The target is multiple RNA-binding domain-containing protein 1-like from Pentapetalae, possibly a single domain of it.

Target sequence: MLSFVLQSRSLFVKNLNFKTSDEALRKYFSEQIKEGKVLSVRVKKHLKNGKNVSMGFGFLELDSVETAANVCRDLQGTVLDGHALILQLCHAKKDDQVRKNVDKDR

Starting nanobody, numbered sequentially: QVQLQESGGGLVQAGGSLRLSCAASGTTRIFPFMGWYRQAPGKERELVAGINKRGRTHYADSVKSRFTISRDNAKNTVYLQMNSLKPEDTAVYYCAALQLVDGPIDYWGQGTQVTVSS

In silico complex, binder last:
């Protein structure tokens, strides 16, 4: 048995070109995945001078934990809009991880 | 001390071929991404070709079908076979590699000049 790890259908996608849209991100991964489905995508944006500007990373939700693991392994370092992508399995949502860490520190 | 060393650049007539090599030293780990970028005078650096550790390749539209990227993981080396060279391919070609062990780190070679004459 491997170490205890929180399982996730979600991936961080880092090193996105700032021009990469939600639509481009969805299209890219939908075309690259042989088995499974992309349920949702979101490029993280923030408000800057009255405009929503990409933060250069996003999130991808797949239809299963297995699909997310396969995508993370197989598409690591592939290229979208001239940038080599960095993929990271989400072990838990940010809020959940912070809550757990605080409890353990006690 | 990861270092990337390019070789194989030079002067060639249009229609000719060159093969670039980039050897990585200072690590035994296989890079998730290795690739070739180029920069012509007065222009921004652009990705020419990339390859991940599972062999998935990417090419700029301007070089598709003429260039082939490959890697030899045992030698920690990436290659760029450049065929049917055109004057517009003239640039300094840089090798790059991505490492993820202690977070994302980009390594770059010093570059090798490719000059394609008419």
């Amino acid at each position: 048995m491997l170490s205890f790890v929180l399982q996730s259908r979600s991936l961080f996608v880092k090193n996105l070109n700032f021009k990469t849209s939600d639509e481009a991100l969805r299209k890219y991964f939908s075309e690259q995945i042989k088995e499974g489905k992309v349920l949702s995508v979101r490029v993280k944006k923030h408000l800057k001078n009255g405009k929503n500007v990409s933060m250069g990373f996003g999130f991808l939700e797949l239809d299963s934990v297995e699909t997310a693991a396969n995508v993370c392994r197989d598409l690591q370092g592939t290229v979208l809009d001239g940038h080599a992508l960095i993929l990271q399995l989400c072990h838990a949502k940010k809020d959940d991880q912070v809550r757990k860490n605080v409890d353990k520190d006690r | 001390q990861v270092q990337l060393q390019e070789s194989g650049g030079g002067l060639v007539q249009a229609g000719g071929s060159l093969r670039l090599s980039c050897a990585a030293s200072g690590t035994t780990r296989i890079f998730p991404f290795m690739g070739w970028y180029r920069q012509a005078p007065g222009k921004e650096r652009e990705l020419v070709a990339g390859i991940n550790k599972r062999g998935r390749t990417h090419y700029a539209d301007s070089v598709k079908s003429r260039f082939t990227i490959s890697r030899d993981n045992a030698k920690n080396t990436v290659y760029l076979q450049m065929n049917s060279l055109k004057p517009e391919d003239t640039a300094v070609y840089y090798c790059a590699a991505l490492q993820l062990v202690d977070g994302p780190i980009d390594y770059w070679g010093q570059g090798t000049q490719v000059t394609v004459s008419s």

All structures and binding outcomes here come from computation, and none has been measured.

Round 1 applies F33L/L100G to the starting nanobody, the first parent, and comes out far behind in the prediction. In the parent, F33 of CDR1 rests against target G77, V79 and A84, and L100 of CDR3 against target Q76 and I86. The variant cannot be placed reliably, perhaps because both replacements remove hydrophobic surface.

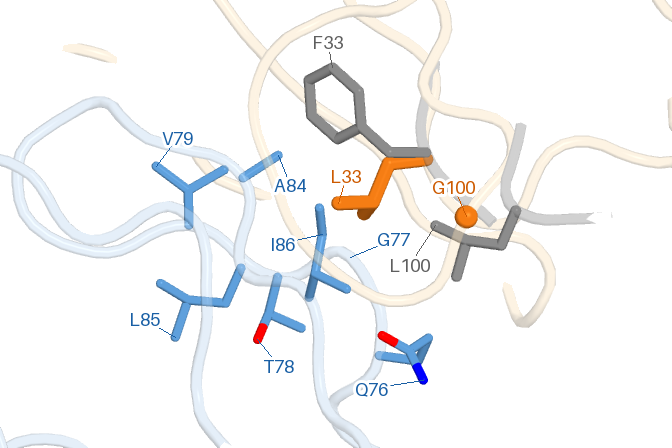
F33L/L100G on the parent's pose near target Q76–V79 and A84–I86, with old side chains gray, new ones orange and target residues blue. Throughout, dashed lines are the polar contacts of just the one model drawn; the description keeps to bonds found in a majority of the models.

Round 2, K53S/P104G, is more likely to bind, by the model, and becomes the parent. Position 53 in CDR2 has no consistent target contact before or after. In CDR3, P104 lies against target I86, whereas glycine only grazes I86 and N15. The contacts do not explain the gain.

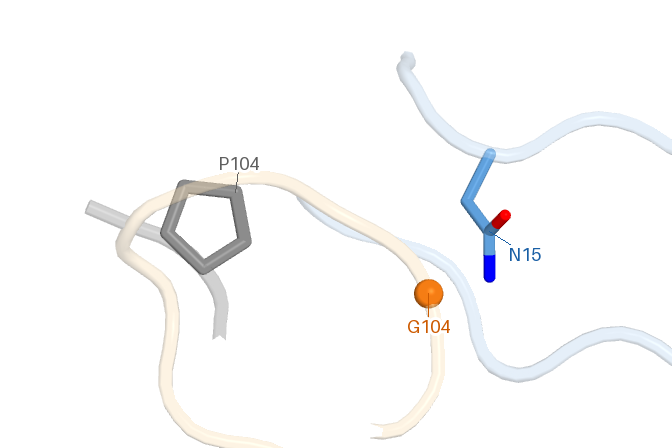
P104G near target N15, with the old binder laid onto the new pose.

Round 3 makes L98S/G104H in CDR3 and falls far behind in the prediction, with no dependable placement. The parent's L98 covers target A84 and I86, a nonpolar patch that a small, polar serine probably suits poorly. Histidine also adds bulk where glycine skims the target.

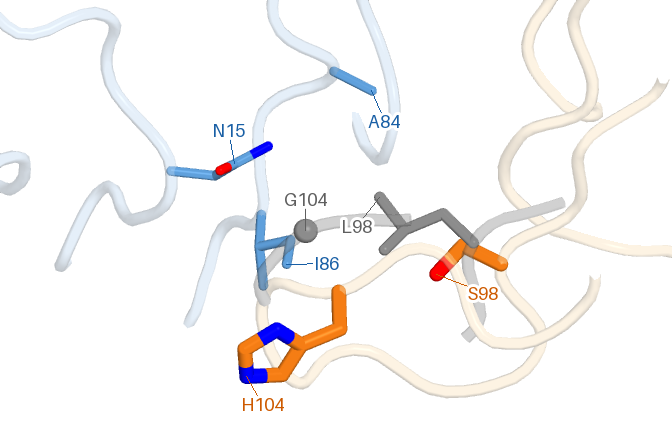
L98S/G104H with target N15, A84 and I86.

In round 4, P32F/G104S is less likely to bind, by the model. P32 of CDR1 lightly brushes target Q76 and G77, while phenylalanine settles against Q76 alone. Serine loses the faint contacts of G104 with target N15 and I86. Either replacement could be responsible.

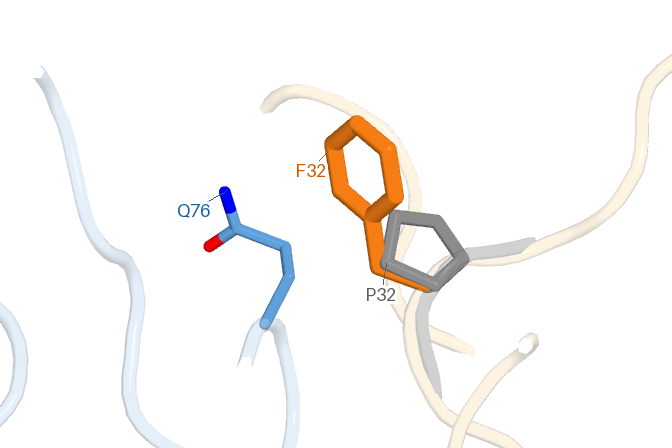
P32F beside target Q76.

Round 5, P32N/R56L, comes out behind in the prediction. Asparagine rests against target Q76. In CDR2, leucine keeps the contact of R56 with target T78 and avoids its like-charge approach to target K34, but cannot reproduce its hydrogen bond to target Q32. Binder N52 also loses touch with T78. These losses may outweigh the charge relief.

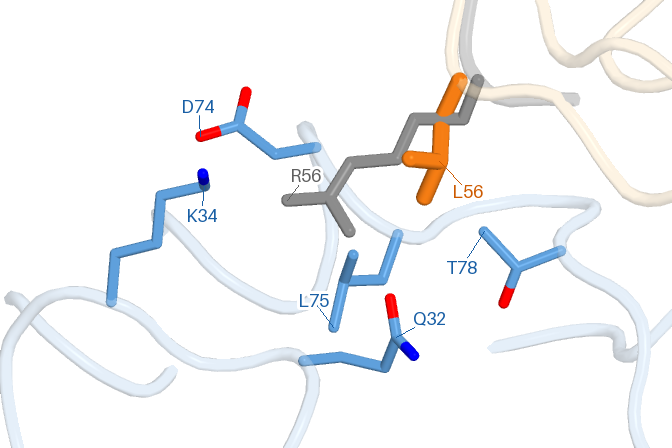
R56L with target Q32, K34, D74, L75 and T78.

With F33I/R54L, round 6 is much less likely to bind, by the model, and its position on the target is uncertain. R54 of CDR2 lies along target R73 and D74, forming a salt bridge with D74 despite the like charge of R73. Leucine cannot form that bridge, and isoleucine lacks the broad ring of F33.

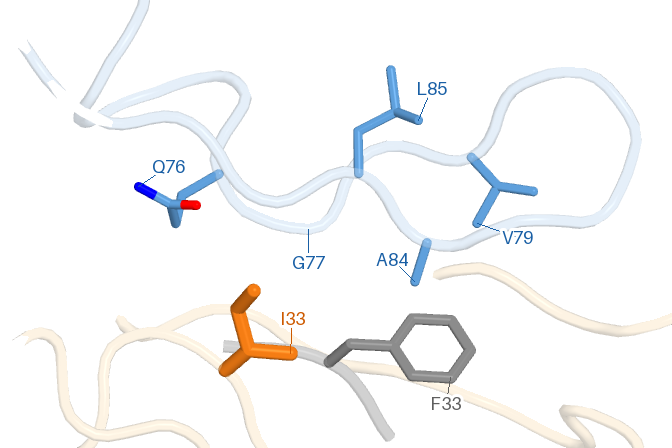
F33I with target Q76, G77, V79, A84 and L85.

Round 7 brings P32I/I105T, which comes out ahead in the prediction and is carried forward. Isoleucine sits firmly against both target Q76 and G77, which proline only brushes. Position 105 in CDR3 makes no consistent contact in either form. The closer fit at 32 is a plausible cause, although it is not tested alone.

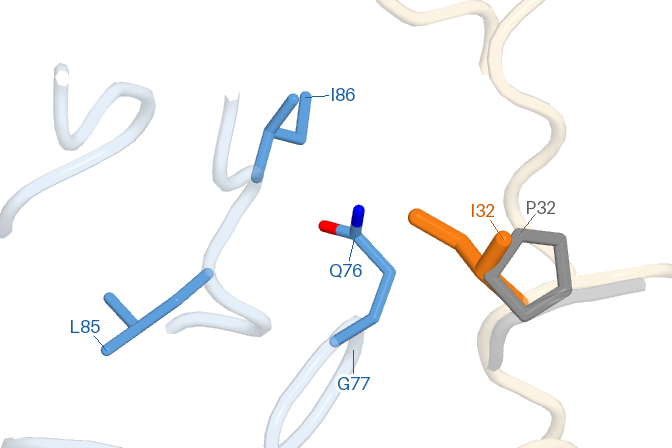
P32I with target Q76, G77, L85 and I86.

In round 8, the model rates N52K/R54N much less likely to bind and finds no reliable arrangement. The parent's N52, in CDR2, hydrogen-bonds to the backbone of target D74 and Q76 and lies against G77 and T78. Lysine is probably too long to reproduce this fit, and asparagine at 54 lacks the charge for a salt bridge.

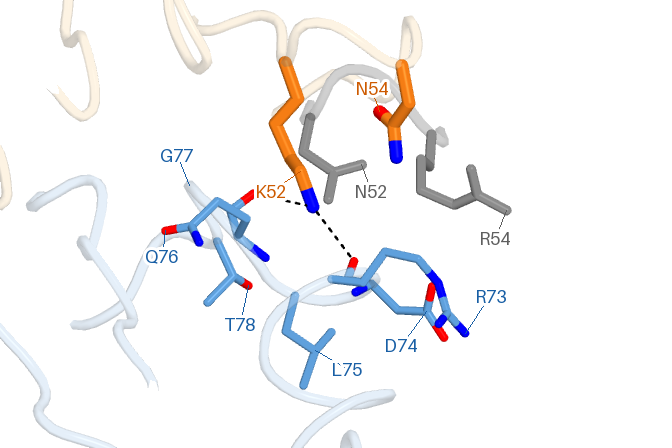
N52K/R54N with target R73–T78.

Round 9, I32S/N52F, lands far behind in the prediction, also without a trustworthy placement. Serine offers less surface than I32 to target Q76 and G77. Phenylalanine puts a large ring with no hydrogen-bonding group where N52 meets the target backbone.

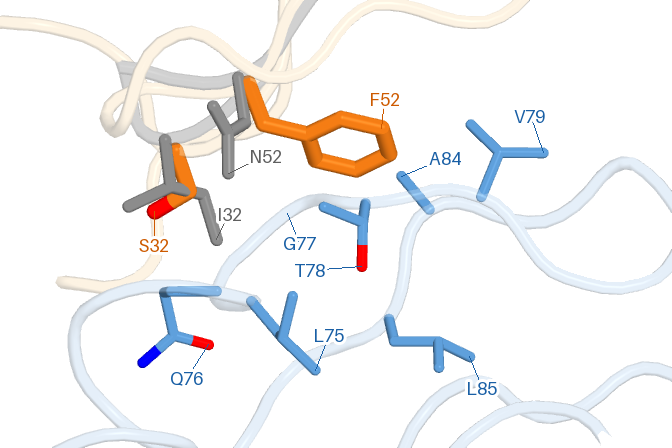
I32S/N52F on the parent's pose, with target L75–V79, A84 and L85.

For round 10, N52T/R54N, the prediction is far behind the parent. Threonine still touches target G77 and T78 but loses the backbone hydrogen bonds of N52. N54 bonds to the backbone of target D74, giving up the salt bridge and the contact with R73. Merely being polar appears insufficient for this pair.

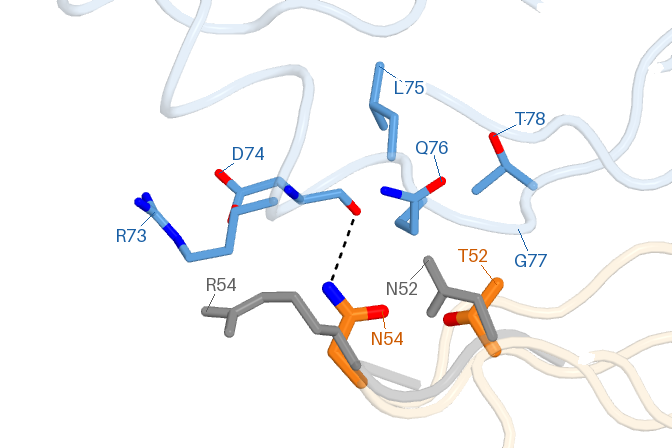
N52T/R54N with target R73–T78.

Round 11 combines I32L/H58N and is much less likely to bind, by the model. Leucine only skims target Q76, G77 and L85, loosening the fit that isoleucine has. In CDR2, asparagine retains the contact of H58 with target V79 and adds hydrogen bonds to target Y28, T78 and the V79 backbone. Framework Y37 gains a bond to the backbone of target G82, and binder L98 gains contact with target A84. With so much added, the contacts explain the large drop poorly.

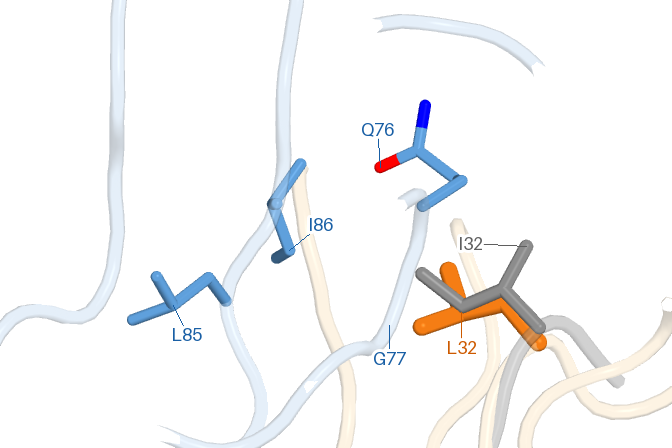
I32L with target Q76, G77, L85 and I86.

F33L/G104Y, in round 12, trails far behind in the prediction and cannot be positioned with confidence. Leucine replaces the ring spanning target G77, V79 and A84, while tyrosine adds a large side chain where glycine just reaches target I86. Lost coverage, crowding or both may be involved.

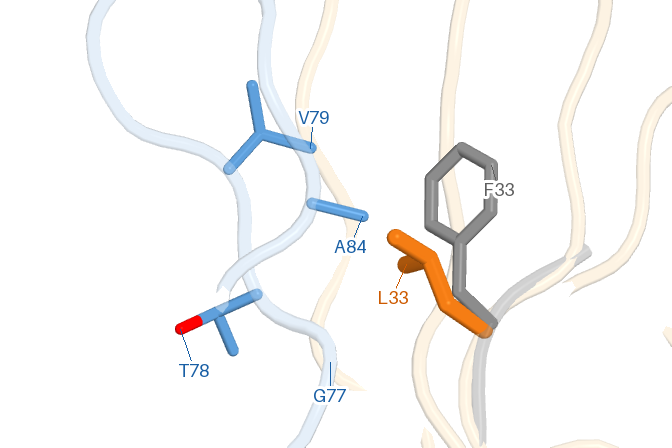
F33L on the parent's pose, with target G77–V79 and A84.

Round 13 introduces N52S/R54W, leaving a design much less likely to bind, by the model. The nanobody adopts a different pose, with tryptophan against target F12, K14 and F57 and serine making no consistent contact. The backbone bonds of N52 and the salt bridge of R54 are gone, suggesting that they help hold the parent's orientation.

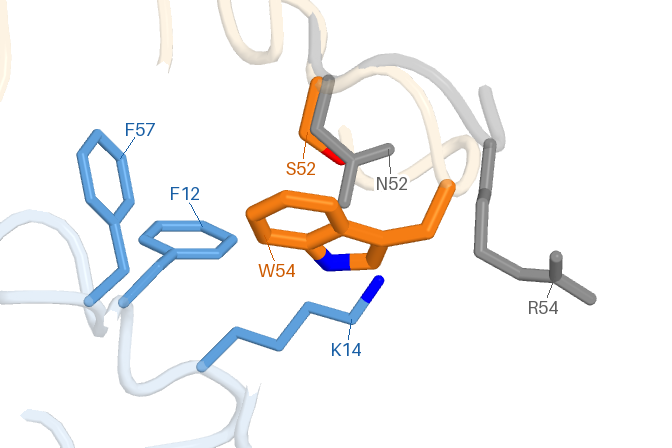
N52S/R54W with target F12, K14 and F57, the old binder laid onto the new pose.

In round 14, F33L/R54P comes out far behind in the prediction, with no well-defined placement. The ring over target G77, V79 and A84 is removed together with the salt bridge to target D74. Proline may also distort the CDR2 backbone.

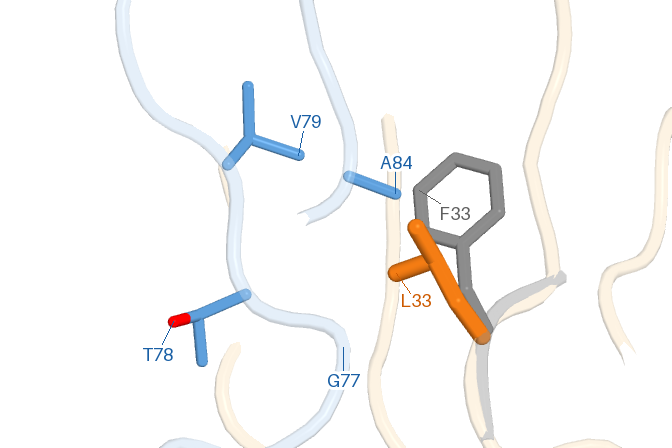
F33L over target G77–V79 and A84, laid onto the parent's pose.

Round 15, H58N/D106E, moves ahead in the prediction and becomes the parent. Asparagine keeps histidine's contact with target V79 and adds a hydrogen bond to its backbone. Binder Y37 again bonds to the backbone of target G82, and binder L98 reaches target A84. In CDR3, glutamate brushes target N15, where aspartate has no consistent contact. Neither replacement is isolated, but the result suggests that I32L is the liability in round 11.

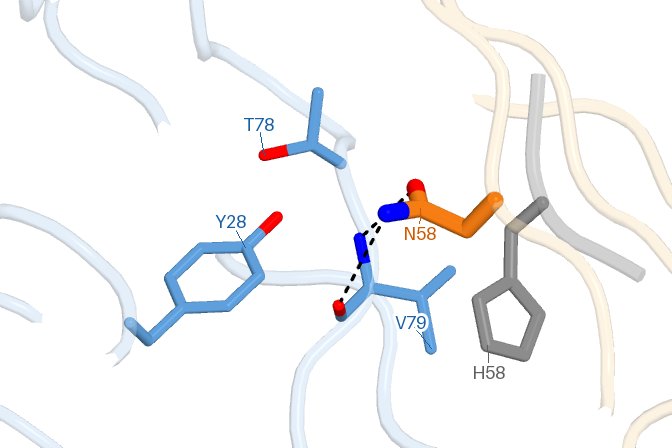
H58N with target Y28, T78 and V79.

Round 16 makes I32L/R54K and is less likely to bind, by the model. Leucine again only grazes target Q76, G77 and L85. Lysine stays against the like-charged target R73 but loses the salt bridge to D74, so positive charge alone seems not to replace arginine's reach and shape. A new hydrogen bond from binder E106 to target N15 does not make up the difference.

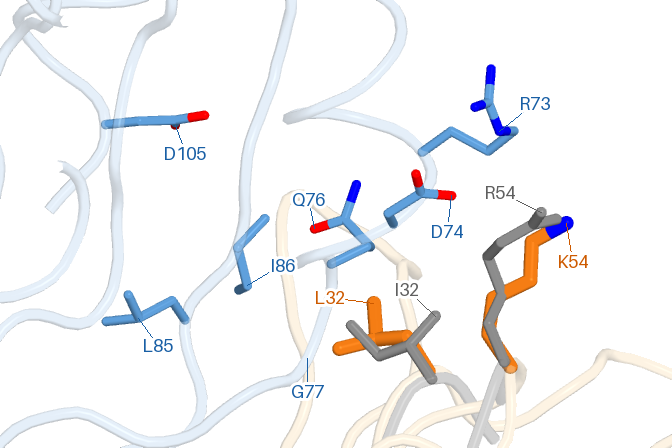
I32L/R54K with target R73, D74, Q76, G77, L85, I86 and D105.

Round 17, F33Y/R54F, comes out far behind in the prediction. Tyrosine preserves the contacts with target G77, V79 and A84. Phenylalanine at 54 touches target R73 without repulsion but has no salt bridge. Binder L47 and R56 gain contact with target G82 and L75, respectively, while binder I32 loses target G77 and Y37 loses its bond to G82. The missing bridge is a likely contributor, though tyrosine's hydroxyl may also matter.

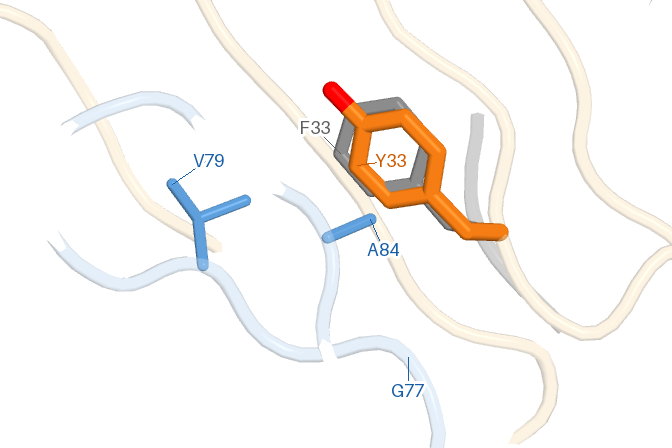
F33Y with target G77, V79 and A84.

The best design is that of round 15, carrying P32I/K53S/H58N/P104G/I105T/D106E. By the model, it is far more likely to bind than the starting nanobody, and its interface is predicted with confidence.

Final sequence: QVQLQESGGGLVQAGGSLRLSCAASGTTRIFIFMGWYRQAPGKERELVAGINSRGRTNYADSVKSRFTISRDNAKNTVYLQMNSLKPEDTAVYYCAALQLVDGGTEYWGQGTQVTVSS

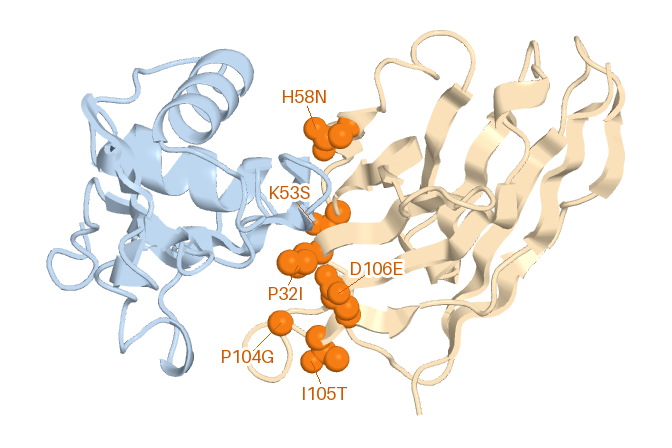
The final complex, target pale blue and binder pale orange, with side chains that differ from the start as orange spheres.

The predictions favor hydrophobic cover over the target strands at G77–V79 and A84–I86. Binder F33 supplies an aromatic ring, with leucines at 47, 98 and 100 against target V79, A84 and I86. At binder position 32, isoleucine is favored for its fit against target Q76 and G77.

Around this patch, the predictions favor specific polar partners. Binder N52 bonds to the backbone of target D74 and Q76, N58 to that of V79, and Y37 to that of G82. Arginines at binder positions 54 and 56 reach target D74 and Q32, despite positive charges nearby.

Every variant that replaces binder F33, N52 or R54 falls behind in the prediction, as do those with leucine at 32, shortened side chains at 98 or 100, or a bulky ring at 104. Since replacements always come in pairs, these are patterns to avoid rather than established effects of single residues.